# Designing a minibinder for the phosphocarrier protein HPr

The target is the phosphotransferase system phosphocarrier protein HPr from Fusobacteriales.

Target sequence: MEIELTVNNASGLHSRPAGKLVNTAVKFKSEIMLYNGDKTANAKRILSLLKLGASKGSRIKVVIEGEDEKEAMTEIKRLFYNNFGE

Starting binder: DEERRRREERRFRFRLARIEREARERFPEIDRKAFLKVFGLVRRFALDNFLVLSRSEFLALFLRLLREVQEDESFDEPAKELVRFVFDEIRRQ

All structures and changes in binding described here are computed predictions, not measurements.

## Binder helices 2 and 3

Step 1 applies F45L+R64N+L65F to the starting binder, where F45 rests on target I46, R64 on V26, and L65 on I46 and L47. The combination is predicted to be advantageous and becomes the reference, the design that further substitutions build on. L45 and F65 both meet I46, while N64 hydrogen-bonds to the backbone of target K44 and I46. Binder N49, L53 and E57 also gain contacts, so the benefit may be shared.

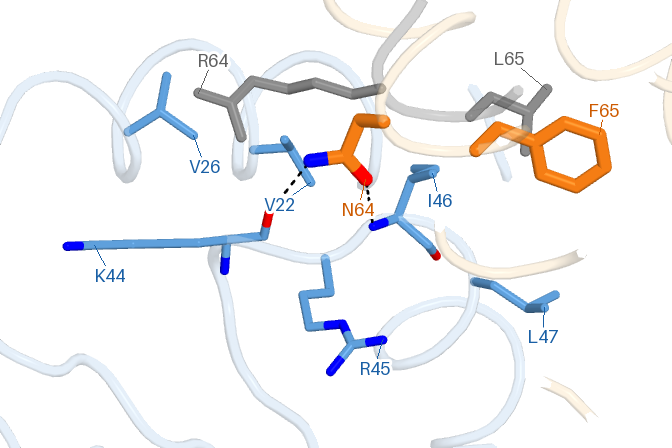
R64N and L65F near target V26, K44, I46 and L47, with old side chains gray, new ones orange and target residues blue. Dashes in these pictures mark polar contacts in a single prediction; the description keeps to bonds found in a majority of the models.

Step 2, R44K+E57F, replaces binder R44, whose backbone hydrogen-bonds to target S15, and E57, which hydrogen-bonds to target N23. It comes out behind in the prediction and is dropped. K44 merely rests on S15, F57 grazes N23, and binder D48 loses its hydrogen bond to S15. The lost polar contacts are a plausible cause.

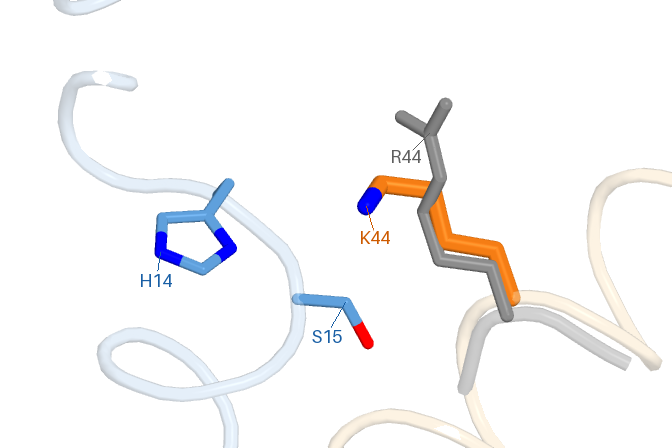
R44K beside target H14 and S15.

Step 3 is F65S+E68P. F65 lies against target I46, while E68 pairs with target R45 and hydrogen-bonds to the backbone of I46, L47 and S48. The pair is predicted to be severely damaging, with no reliable placement of the binder. Serine removes hydrophobic surface and proline can disrupt helix 3; either might be responsible.

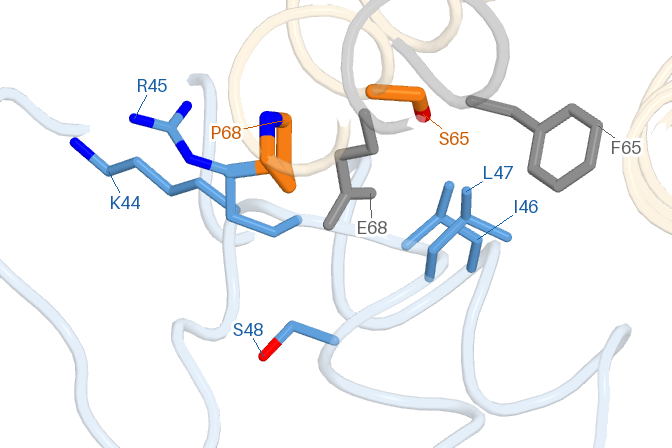
E68P and F65S near target K44 through S48.

Step 4 makes F65R alone, replacing the ring that touches target I46. It falls far behind in the prediction, again without a dependable complex. A charged side chain probably suits this hydrophobic spot poorly.

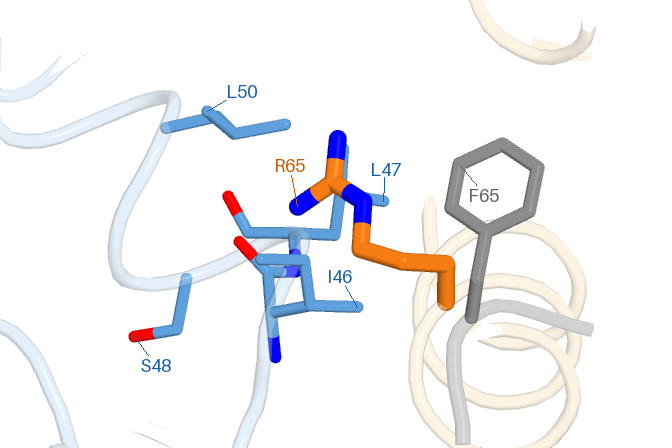
F65R, laid onto the earlier design's pose, near target I46, L47, S48 and L50.

Step 5, D48E+E68R, changes the acid that contacts target S15 and R16 and the one paired with target R45. It is predicted to be highly damaging, and the binder's position becomes uncertain. Arginine at 68 could repel R45, though its effect is not isolated. The step 1 design remains the reference.

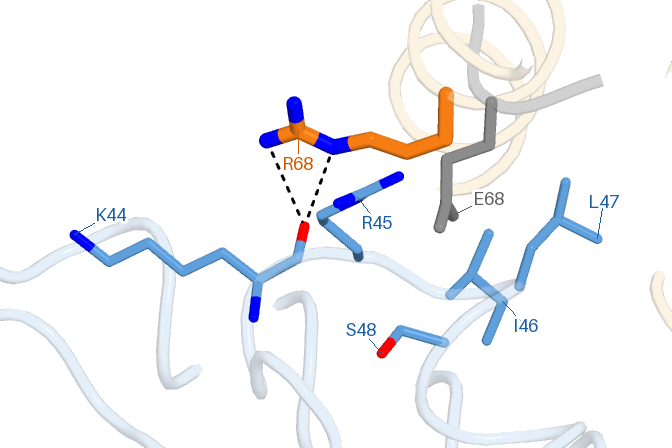
E68R near target K44 through S48.

## The binder's loops and adjoining helices

Step 6 is L53F+R67E+E71R. In the binder, L53 touches target N23, R67 has no lasting contact, and E71 forms a salt bridge with target R45. The set comes out ahead in the prediction and is the new reference. F53 spreads across target G19, K20 and N23, while E67 and R71 make no stable contact. The ring's wider coverage may outweigh the loss of salt bridges to R45 and of E57's contact with N23.

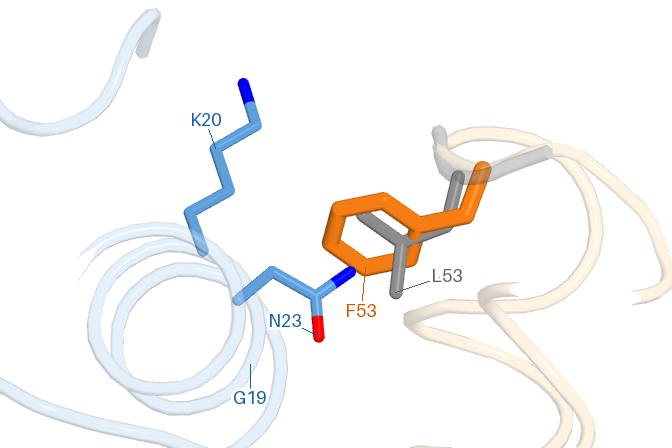
L53F beside target G19, K20 and N23.

Step 7, N49R+L61Y, alters binder N49, hydrogen-bonded to the backbone of target S15, and L61, seated on target G19, V22 and I46. The prediction puts it far behind, with no trustworthy binding arrangement. Tyrosine may be too large for the leucine's space, and arginine brings positive charge near target R16.

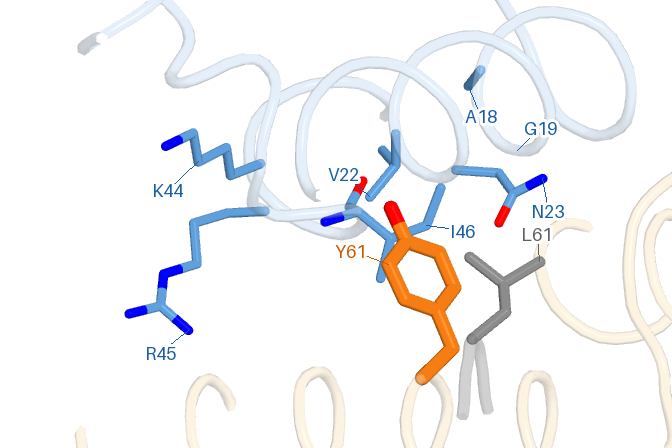
L61Y among target G19, V22, N23 and I46.

In step 8, V52A+D72N, the valine leans on target K20 and the aspartate forms a salt bridge with target K51. The change is predicted to be strongly damaging. A52 only brushes target R16, and N72 only brushes L47 and K51. Losing a nonpolar contact and a charge pair together likely explains the drop.

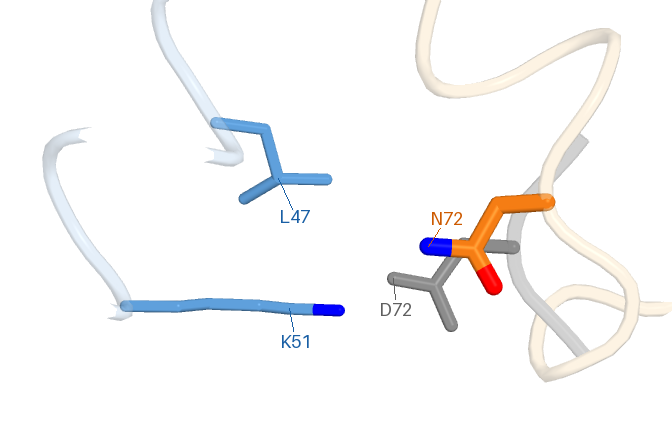
D72N near target L47 and K51.

Step 9 is A34E+D48E+V69S. Binder A34 has no regular contact, D48 engages target S15 and forms a salt bridge with R16, and V69 skims target L47. The set is predicted to be tolerated, with about no change, and is not kept. E48 lacks the salt bridge but hydrogen-bonds to target H14 and the backbone of S15 and R16, apparently an even trade. Positions 34 and 69 stay peripheral. In hindsight, E68R is the likelier cause of the step 5 result.

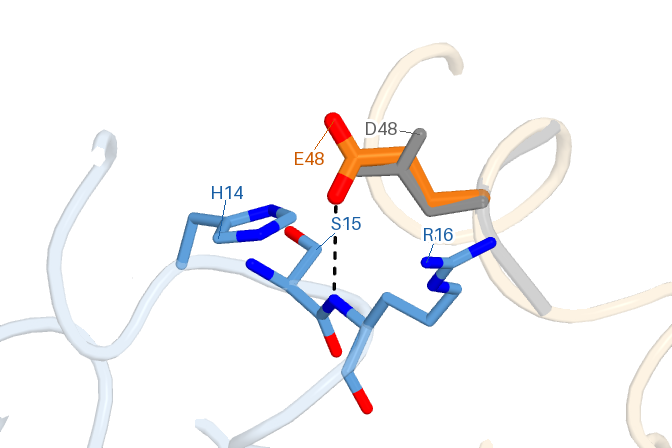
D48E beside target H14, S15 and R16.

## Binder positions near target S15, I46 and L47

Step 10, E68G, removes a side chain that lies on target R45 and L47 and hydrogen-bonds to the backbone of I46, L47 and S48. It is predicted to be advantageous and is carried forward as the reference. G68 hardly reaches R45 or L47, and binder F65 loses a contact with L47, so the contacts do not explain the gain. Possibly, burying the glutamate cost more than its hydrogen bonds returned.

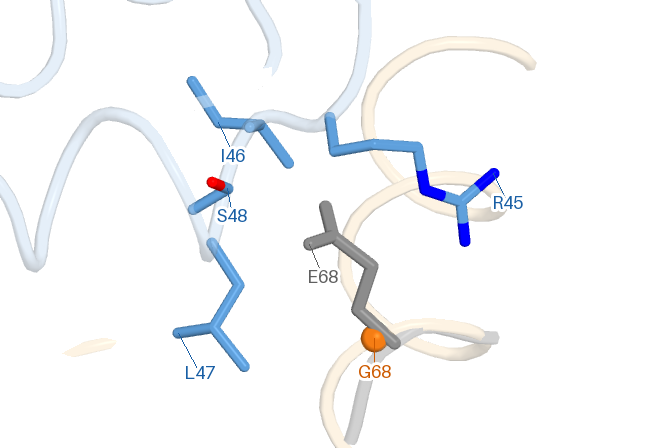
E68G near target R45, I46, L47 and S48.

Step 11 applies D48E+V69S to this reference, where D48 still contacts target S15 and R16 and V69 skims L47. It comes out level in the prediction and is not adopted. E48 again reaches target H14, and binder F65 and F75 gain contact with L47, while N49 loses a hydrogen bond to S15. Either acid seems to serve at 48.

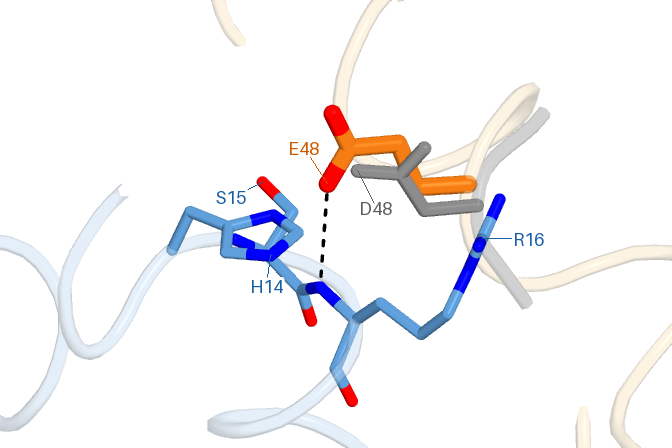
D48E next to target H14, S15 and R16.

Step 12, F65Q, exchanges the ring on target I46 for a neutral amide. This is predicted to be very damaging, and no convincing complex forms. Taken with F65R, it suggests that position 65 needs a hydrophobic side chain, not merely an uncharged one.

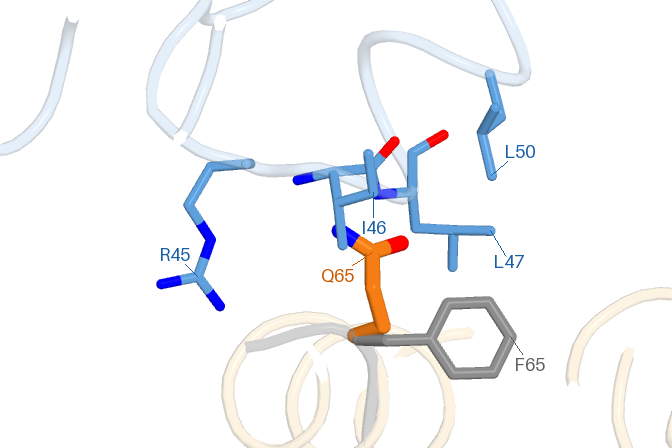
F65Q, laid onto the earlier design's pose, near target R45, I46, L47 and L50.

Step 13 is L45Y+N49D+F65M. Binder L45 lightly touches target S15 and I46, N49 hydrogen-bonds to S15, and F65 rests on I46. The variant lands far behind in the prediction. M65 keeps I46 and D49 still bonds to S15, but Y45 meets target L50, and binder D48 and V52 lose their packing against S15, R16 and K20. Helix 2 may be displaced by the tyrosine or by the added charge.

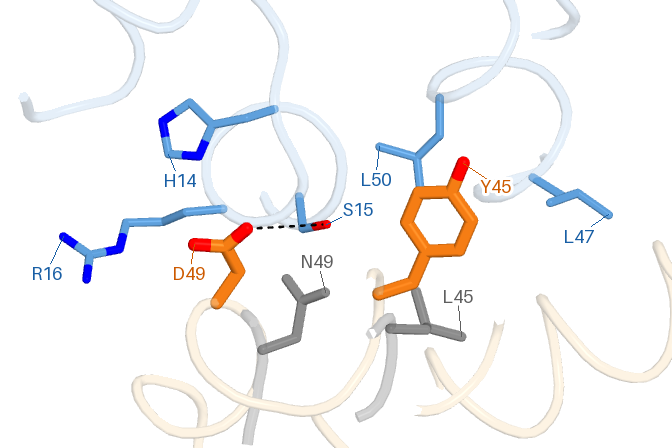
N49D and L45Y near target S15, R16 and L50, with the old binder laid onto the new pose.

Step 14, R44H+L45H+L61R, changes binder R44 and L45, both in slight contact with target S15, and L61, on target G19, V22 and I46. It is predicted to be severely damaging, leaving the binding mode unresolved. Burying arginine in the leucine's nonpolar site is a likely problem, though the histidines may contribute.

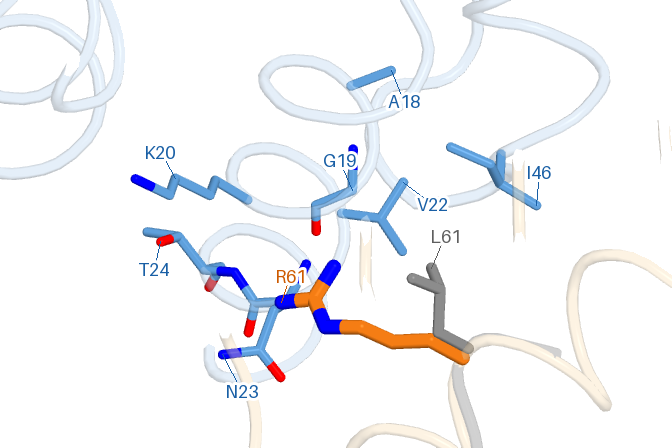
L61R, laid onto the earlier design's pose, near target G19, V22 and I46.

## Binder positions around target R45 and N23

Step 15 is F62M+R71E. Binder F62 has no persistent target contact, and R71 sits close to the like-charged target R45. The pair comes out ahead in the prediction and becomes the reference. E71, the starting residue, restores the salt bridge with R45, while M62 stays off the target. Turning repulsion into attraction is the likely reason, which suggests that step 6 gained despite E71R.

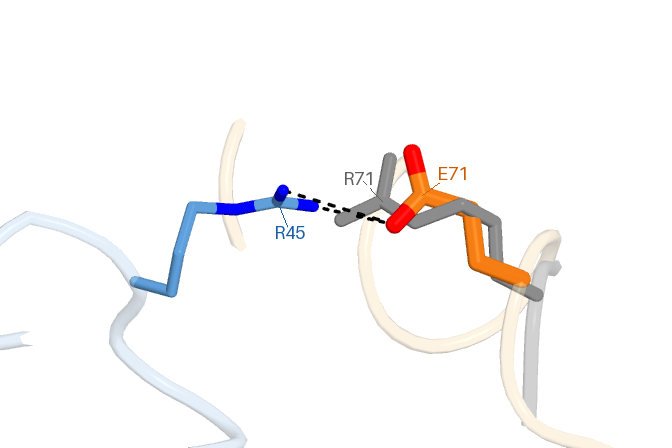
R71E beside target R45.

Step 16, N49D+F53Y+E67K, replaces N49 at the backbone of target S15, F53 on target G19, K20 and N23, and E67 at the fringe of target R45. The prediction places it far behind. D49 makes only glancing contact, K67 stays marginal, and Y53 hydrogen-bonds to the backbone of R16 and K20 in place of the ring's packing. Binder D48 and V52 lose contacts much as in step 13, which casts suspicion on the shared N49D.

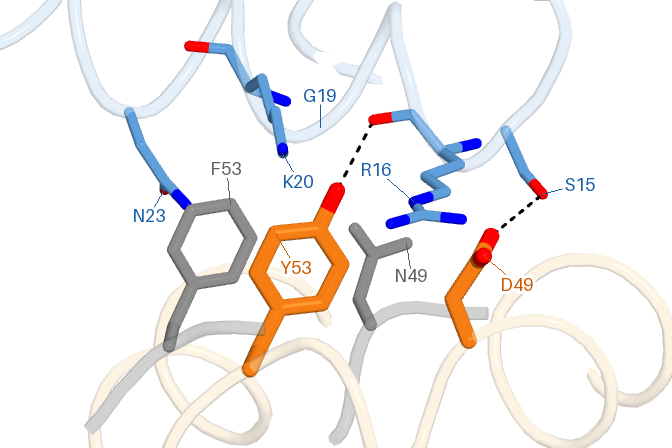
F53Y and N49D near target S15, R16, G19, K20 and N23.

Step 17, F53W+N64I, changes that same ring and the asparagine bonded to the backbone of target K44 and I46. It is predicted to be highly damaging. W53 keeps K20 and N23 but misses G19, and I64 touches I46 without hydrogen bonding. A poorer ring fit and unsatisfied backbone groups could both matter.

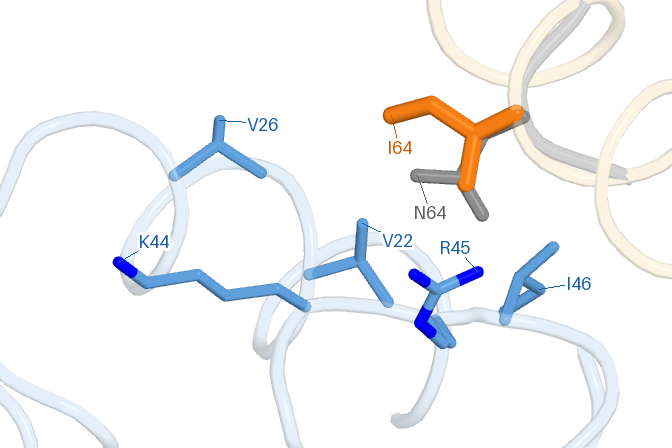
N64I near target K44, R45 and I46.

Step 18 is L45V+L61A+N64D. All three binder residues touch target I46, with L61 also on G19 and V22, and N64 bonded to the K44 and I46 backbone. The set comes out far behind in the prediction. V45 and A61 scarcely reach I46, while D64 gains a salt bridge with target R45 but loses the K44 bond. The charge pair apparently cannot make up for the lost hydrophobic packing.

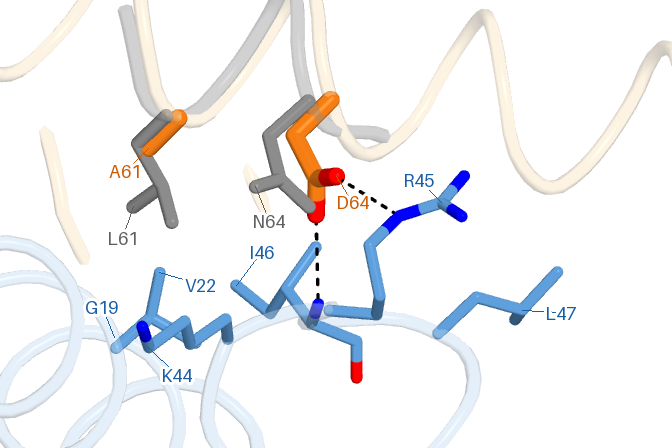
N64D and L61A near target G19, V22, K44, R45 and I46.

## The resulting interface

The step 15 design is the best overall. It carries F45L+L53F+F62M+R64N+L65F+R67E+E68G, has a confidently modelled interface, and is predicted to bind far better than the start.

Final binder: DEERRRREERRFRFRLARIEREARERFPEIDRKAFLKVFGLVRRLALDNFLVFSRSEFLALMLNFLEGVQEDESFDEPAKELVRFVFDEIRRQ

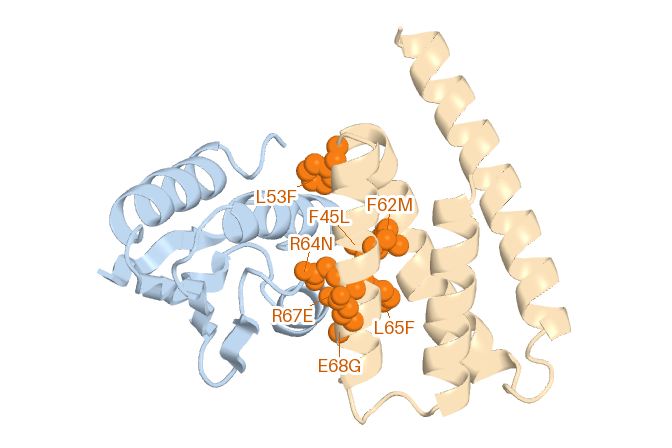
The final complex, with the target pale blue, the binder pale orange and side chains that differ from the start as orange spheres.

The predictions favor a hydrophobic cluster around target I46, made of binder L45, L61 and F65, with F53 and V52 covering the target helix at G19, K20 and N23. Polar contacts frame it: N64 at the backbone of target K44 and I46, N49 at S15, and aspartate or glutamate at 48 facing S15 and R16. Binder E71 and D72 complement target R45 and K51. At 68, glycine is preferred to glutamate, for unclear reasons.

The clearest thing to avoid is a polar or charged side chain at 65. On weaker evidence, from combined substitutions, the predictions also disfavor resizing or charging L61, adding charge at 49, swapping F53 for tyrosine or tryptophan, replacing N64 with isoleucine or aspartate, trimming V52 while neutralizing D72, and placing positive charge near target R45.